Reshaping a minibinder against a DUF2399 domain-containing protein

The site on this DUF2399 domain-containing protein posed a mixed chemical problem. Strand backbones offered hydrogen bonds, neighboring helices presented greasy side chains, and acidic and basic groups lay around them. A 79-residue minibinder had to accommodate all of these with one surface.

The target sequence: MFRGASEGGWSCFQAGPVHALTDLSIAQDQYSTDATTLWLVENRGILTRLSAERNFLRETGSLIVCVDGHLRCVHKRFIHNLLKNSCIRQAIFWSDYDKDGLLIAGEMVEAVSVYPLTLKWICHDHKVIKNWSEYQQYMGALLQEVCLEQELILGKAEDWRRWIIN

The starting binder: GAFRFDDDGYRVVRVRRGGREITVVKFHDDDFVLIFIDDIVIAVPPGVSFRIFDRDGRRSYEFTWDDDRGRVNVDVDDR

In silico complex, binder last:
């Protein structure tokens, strides 16, 4: 822990990882952005991957919100407040490619569901799916991929290039 | 404004507002300003802003990343 100085009513008194502070007045604060694209990402590892996409994030007018696992009530209220006060036109969801990641993606969809946003999901192969039902199918197949990949390899050995790419 | 850290690698700014603390972190190597409010992490890439304001509209804080200067700008608006 380190302590910092303030400038213009600001202070810098924490070093290292963020310490969670719970004394915020949730009912009084409002949030907004001039971003047109909202990324909801499951964890900080995905956030780190996005740091390499600076030009793309600028070109798409992007703001990123990381929920660090399953959505809690405070996340849902924040997302609602942000959307209510902003002109966001699309939401992009990026979660881990496991069972919990699929559940979290569904929680993210529900959190934005009352707003008329274009919705997009990032796939493990960098493709984008634009429909929740299709994303559920994609994740269902991906989660069973070990069996499917083995059957594909055994049944179509001459077409090995396709599965190596994946 | 610009902020200096006691150690290398990132900047930490705390905003005090009605007893609430908001932590702002900028890593030299990252292309984001990170804002931490409770368990919520907001990353602000260059080209967009993030704003916190009162329900009454009296005070607002607007956070941006200044690429040219490598600094976090915080604009305070009192009405």

Every structure and binding effect described here was computed, and none was measured. At each step, a script made substitutions in the baseline, meaning the best design so far. Residues belong to the binder unless marked as the target's.

Step 1. I52L changed a strand residue that rested against target D29 and Y31. By prediction, it probably left the binder holding the target more tightly, and it entered the baseline. Leucine kept the same partners, but the binder shifted: D31 formed a backbone hydrogen bond with target S51, and W65 reached target R54. Moving the side chain's branch point outward may have let the whole interface settle differently.

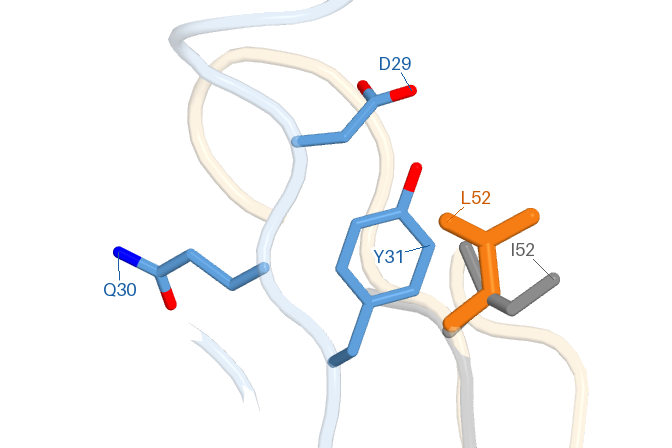
I52L beside target D29, Q30 and Y31, with the old side chain in gray, the new in orange and target residues in blue. Dashes in these pictures mark polar contacts in a single prediction; only those that persist from model to model count as bonds in the text.

Step 2. V13T, R14A, F32A and R59Y came together. Only F32 had steady partners, target L47, L50, S51 and I64. Modeling suggested that the binder lost affinity, so the baseline stood. A32 merely grazed target S51, and D31 lost its hydrogen bond there. Taking a large ring off a hydrophobic patch was a plausible cause, although the other substitutions could have affected the binder's own strands.

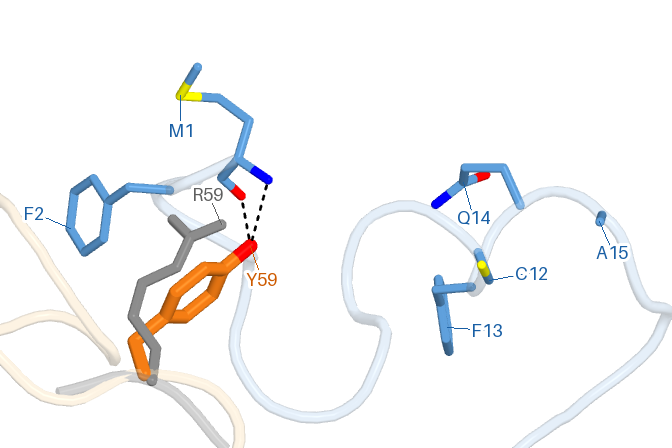
R59Y, shown with target M1, F2 and C12 through A15.

Step 3. D31A trimmed a loop residue that touched target S51 and R54 and bonded to the backbone of the former. Judged against the baseline, it conferred no clear change in predicted binding and was not kept. A31 retained only its packing against target S51, while F3, F32 and I37 gained contacts. Those gains may have offset the losses.

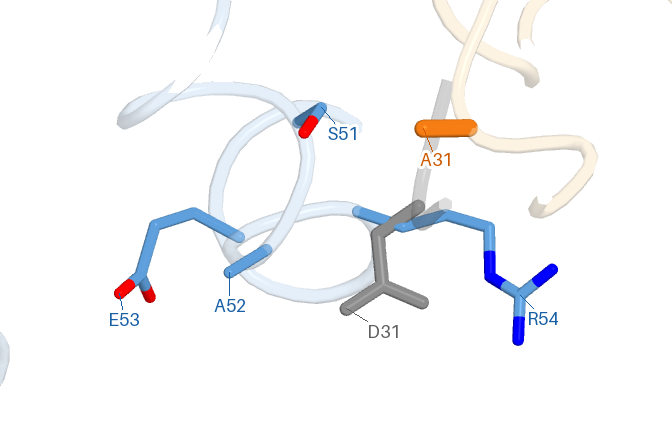
D31A alongside target S51, A52, E53 and R54.

Step 4. P45F replaced a loop proline lying against target L57 and S62. The computed call was worse, and the proline stayed. Phenylalanine reached target S51, L57 and I64, but the binder moved, and D30 and D31 lost their hold on target S51. The bulky ring may have competed with that neighboring loop for space.

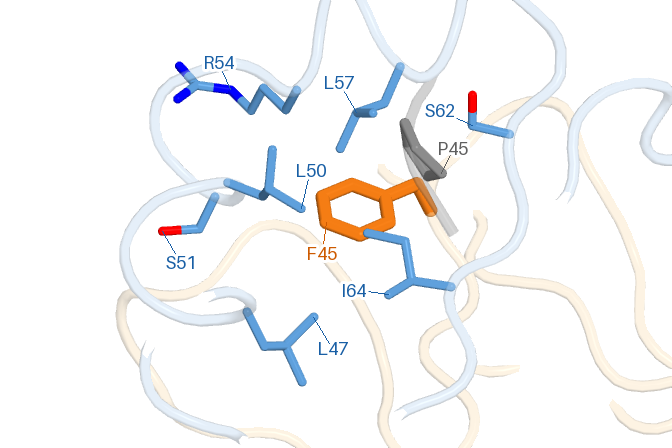
P45F among target residues including S51, L57, S62 and I64.

Step 5. This step combined V15I, P45G, F53V and S60T. P45 touched target L57 and S62, F53 met target Q30 through both packing and backbone pairing, and V15 and S60 had no steady partners. Here predicted binding improved, and all four substitutions joined the baseline. G45 formed a backbone hydrogen bond with target S62, while V53 kept the pairing with target Q30 without the packing. Glycine has the amide hydrogen that proline lacks, so it may have extended the strand pairing, but no substitution was tested alone.

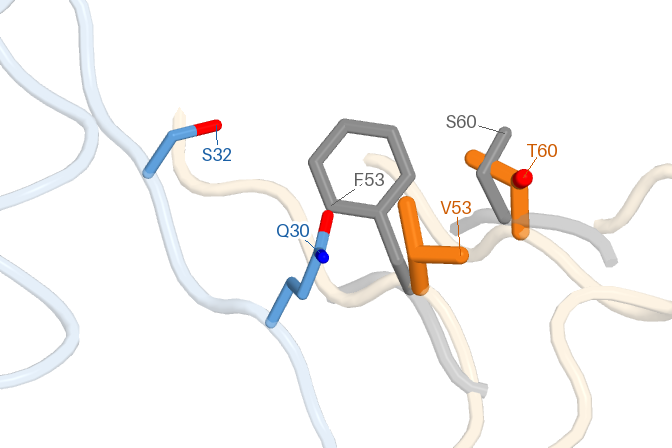
F53V and S60T with target Q30 and S32.

Step 6. Next came D31H, V41M, V48N and S49R. D31 bonded to target S51, V41 paired with target C66, V48 nestled against target A35 and G61, and S49 bonded to target T33 and D34. The set probably left the binder far less tightly bound, by prediction, and was dropped. H31 bonded to target R54, M41 reached target R44 and L47, N48 bonded to the target backbone, and R49 formed a salt bridge with target D34. However, F32 slipped off target L47 and L57. The new polar contacts perhaps could not repay the lost packing and the cost of stripping water from N48.

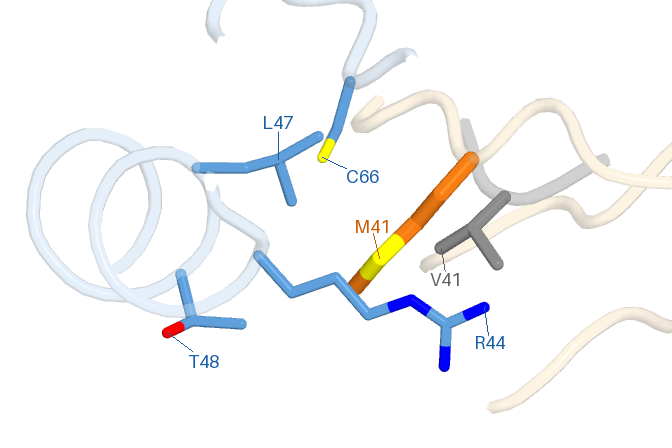
V41M near target R44, L47, T48 and C66.

Step 7. F32Q, I40V, L52Y and D67I spanned the interface. F32 lay against target L47, S51 and L57, I40 against target V74 and F78, and L52 against target D29 and Y31, while D67 formed a salt bridge with target R58. Modeling suggested a large loss of affinity, and the baseline held. No reliable bound arrangement emerged. Disturbing several hydrophobic contacts and a charge pair at once may have been too much.

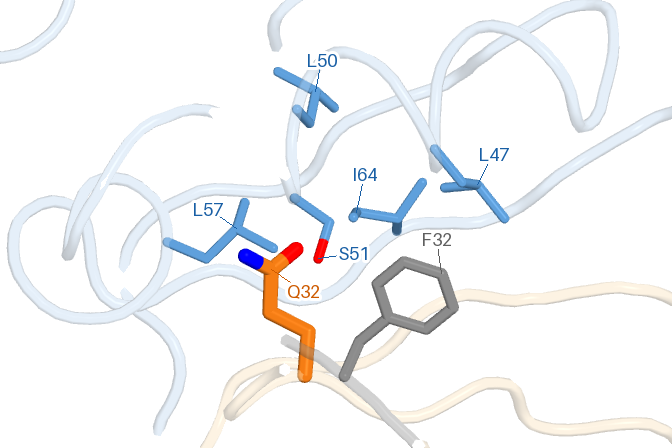
F32Q, overlaid on the earlier design's pose, with target L47, L50, S51, L57 and I64.

Step 8. R79N altered the binder's terminal residue, which had no lasting contact with the target. Judged against the baseline, it conferred diminished predicted binding and was set aside. N79 found no partner either. D39 gained a salt bridge with target R72, while D31 left target S51 and F32 left target L57. The contacts did not explain how this position exerted its effect.

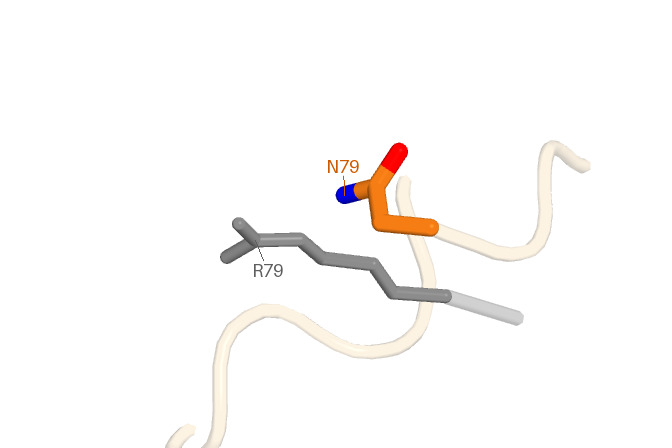
R79N, with the old binder overlaid on the new pose and no target residue near enough to draw.

Step 9. V41N changed a strand residue that touched target C66 and paired with its backbone. The modeled call was essentially no difference, so valine remained. Asparagine preserved the pairing and added a hydrogen bond to target D68. This position seemed to work mainly through its backbone, leaving room for a polar side chain.

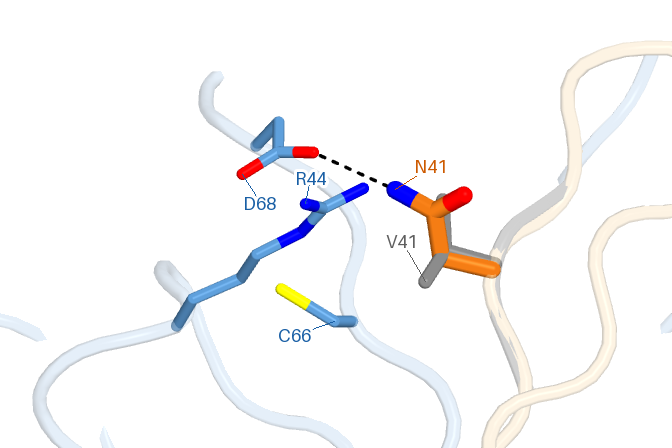
V41N with target R44, C66 and D68.

Step 10. D30H replaced a loop residue that only brushed target S51. As for predicted binding, it was largely unaffected, and the baseline stayed. Histidine brushed the same residue, although elsewhere D31 lost its packing against target S51 and S49 lost a hydrogen bond to target D34. Position 30 was probably too peripheral for this exchange to matter.

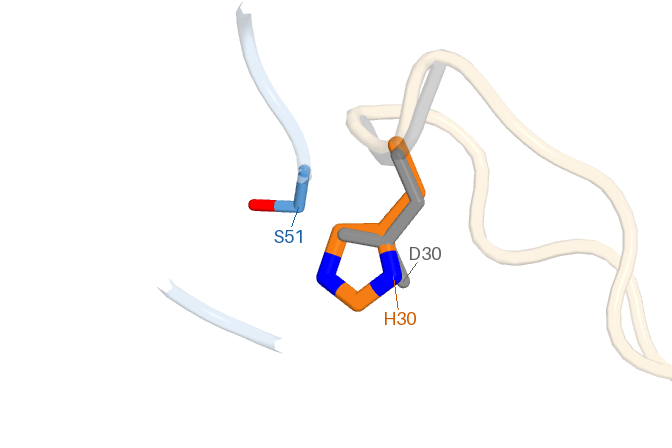
D30H next to target S51.

Step 11. L52E revisited the leucine resting on target D29 and Y31. In all likelihood, according to the prediction, it left the binder attached far less tightly, and it was discarded. The binder could not be placed with confidence. A carboxylate here would plausibly be repelled by target D29 and make a poor partner for the ring of target Y31.

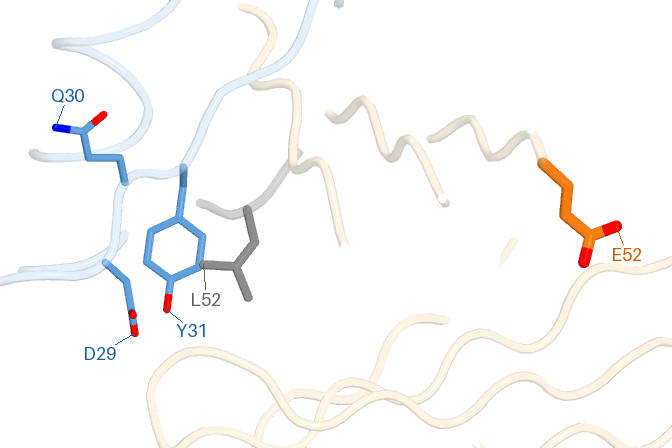
L52E, overlaid on the earlier design's pose, beside target D29, Q30 and Y31.

Step 12. V48E changed the valine tucked against target A35 and G61. Modeling suggested that the binder lost a great deal of affinity, so valine was retained. Again there was no trustworthy complex to inspect. The likely difficulty was fitting a longer, charged side chain into a close, largely nonpolar space.

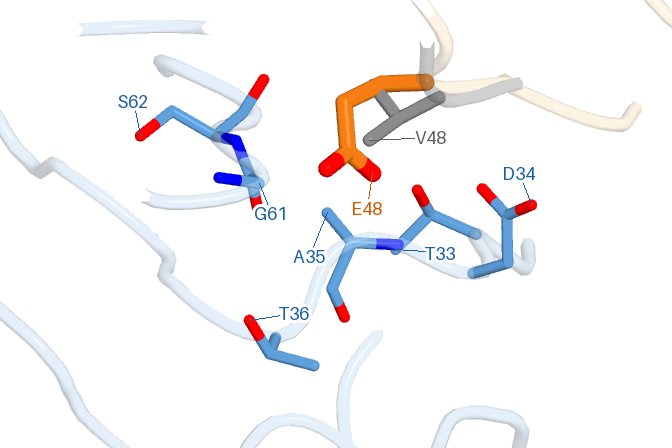
V48E, overlaid on the earlier design's pose, with target residues including D34, A35, G61 and S62.

Step 13. D29N, V41I, I42V and R55Y were made together. Binder D29 grazed target S51, V41 paired with target C66, I42 sat against target L63 and F78, and R55 lay along target A27 through D29. Relative to the baseline, the set conferred greatly diminished predicted binding and was not adopted. I41 reached target R44 and V42 kept its partners, but N29 lost contact and Y55 packed only against target Q28. The bond between G45 and target S62 also disappeared. Frayed strand pairing may have contributed, though no single substitution could be blamed.

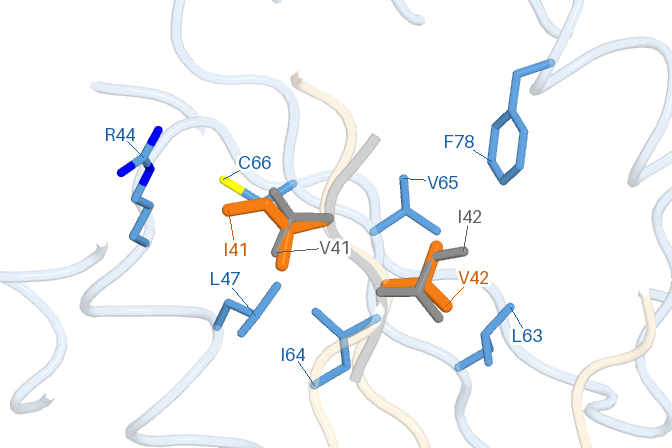
V41I and I42V, with the old binder overlaid on the new pose, near target residues including R44, L63, C66 and F78.

Step 14. P46Y, V48N, F50M and D67W followed. P46 touched target L57 and R58, V48 touched target A35 and G61, F50 met target Y31, L63 and F78, and D67 paired with the charge of target R58. The computed call was far worse, leaving the baseline unchanged. No dependable binding geometry was found. A polar residue at position 48 was again a suspect, but so were the lost aromatic ring at 50 and the other changes.

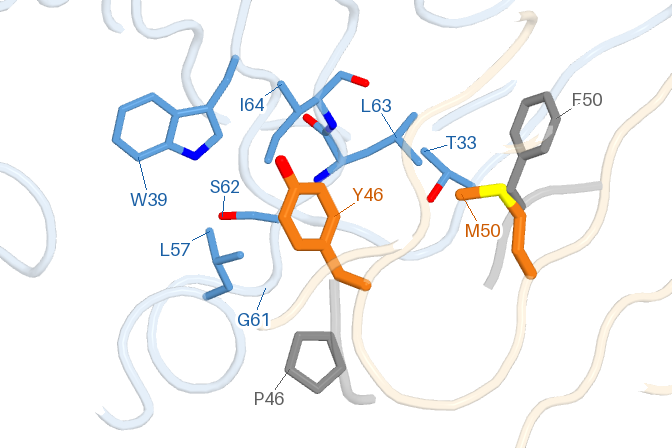
P46Y and F50M, overlaid on the earlier design's pose, with target residues including T33, W39, L57 and L63.

Step 15. This step brought D39E, A43S, S49R and D68E. D39 bonded to target R72, A43 touched target L47 and paired with target I64, S49 bonded to target T33 and D34, and binder D68 formed a salt bridge with target R58. With these substitutions, predicted binding suffered badly, and none was kept. S43 added a hydrogen bond to target S51 and R49 kept the backbone bonds, but E39 made only glancing contacts, E68 lost the salt bridge, and F32 left target L47. The longer acids may have been misplaced, or a hydroxyl may have unsettled the hydrophobic patch.

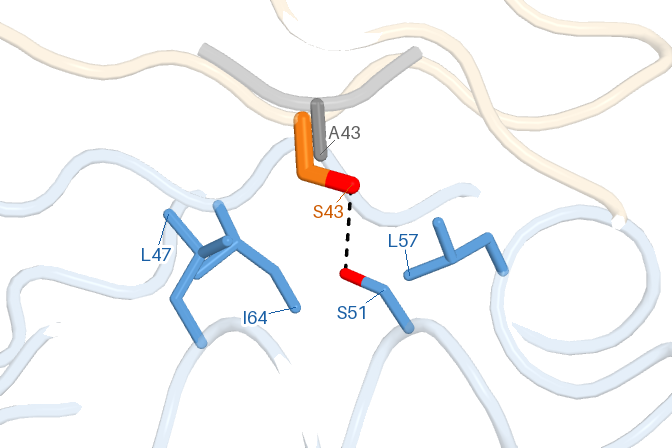
A43S, with the old binder overlaid on the new pose, among target L47, S51, L57 and I64.

Step 16. D31L, F32M, L34V and S49G were combined. D31 bonded to target S51, F32 covered target L47, S51 and L57, L34 skimmed target L47, and S49 bonded to target T33 and D34. The prediction was that they probably left the binder less tightly bound, and the baseline stood. L31 touched target S51 without the hydrogen bond, M32 traded target L47 for I64, V34 had no steady partner, and G49 kept only its backbone bonds. Several small losses may have added up.

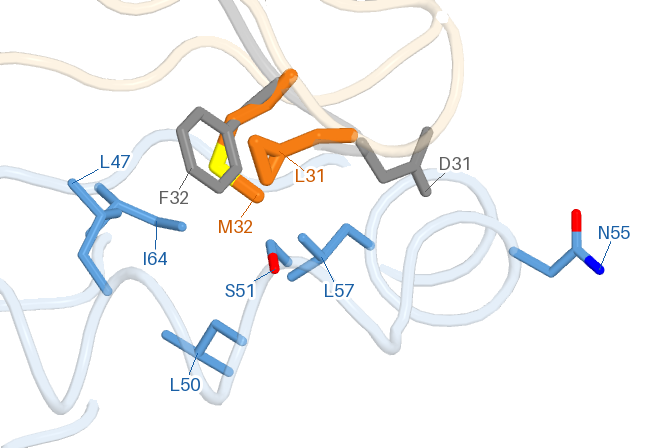
F32M and D31L with target L47, L50, S51, N55, L57 and I64.

The best design was therefore the one from step 5, carrying V15I, P45G, I52L, F53V and S60T. It was predicted to bind far better than the starting binder, and its interface was modeled with confidence.

The final binder: GAFRFDDDGYRVVRIRRGGREITVVKFHDDDFVLIFIDDIVIAVGPGVSFRLVDRDGRRTYEFTWDDDRGRVNVDVDDR

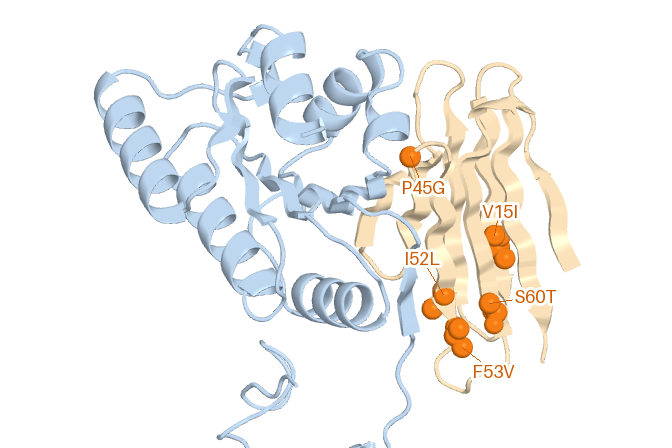
The whole final complex, with the target in pale blue, the binder in pale orange and side chains that differ from the start as orange spheres.

What, then, did this target want? The predictions favored a binder that paired backbone to backbone with its strands: positions 41, 43 and 45 with target C66, I64 and S62, and positions 51 and 53 with target S32 and Q30. Glycine at 45 extended that pairing, although its benefit was never isolated, while phenylalanine there fared worse than proline.

Around that framework, the favored side chains were hydrophobic. F32 and A43 covered target L47, while I40, I42, V44 and F50 spread over target L63, V74 and F78. The clearest single-substitution evidence supported leucine over isoleucine or glutamate at 52, and valine over glutamate at 48. At the rim, the best design kept S49 bonded to target D34, R20 paired with target D29, and binder D67 and D68 paired with target R58. Positions 30, 31 and 41 each tolerated the one substitution tested alone. Above all, the predictions argued against negative charge at 48 or 52 and, more tentatively, against shrinking F32 or buying new polar contacts at the expense of existing hydrophobic packing.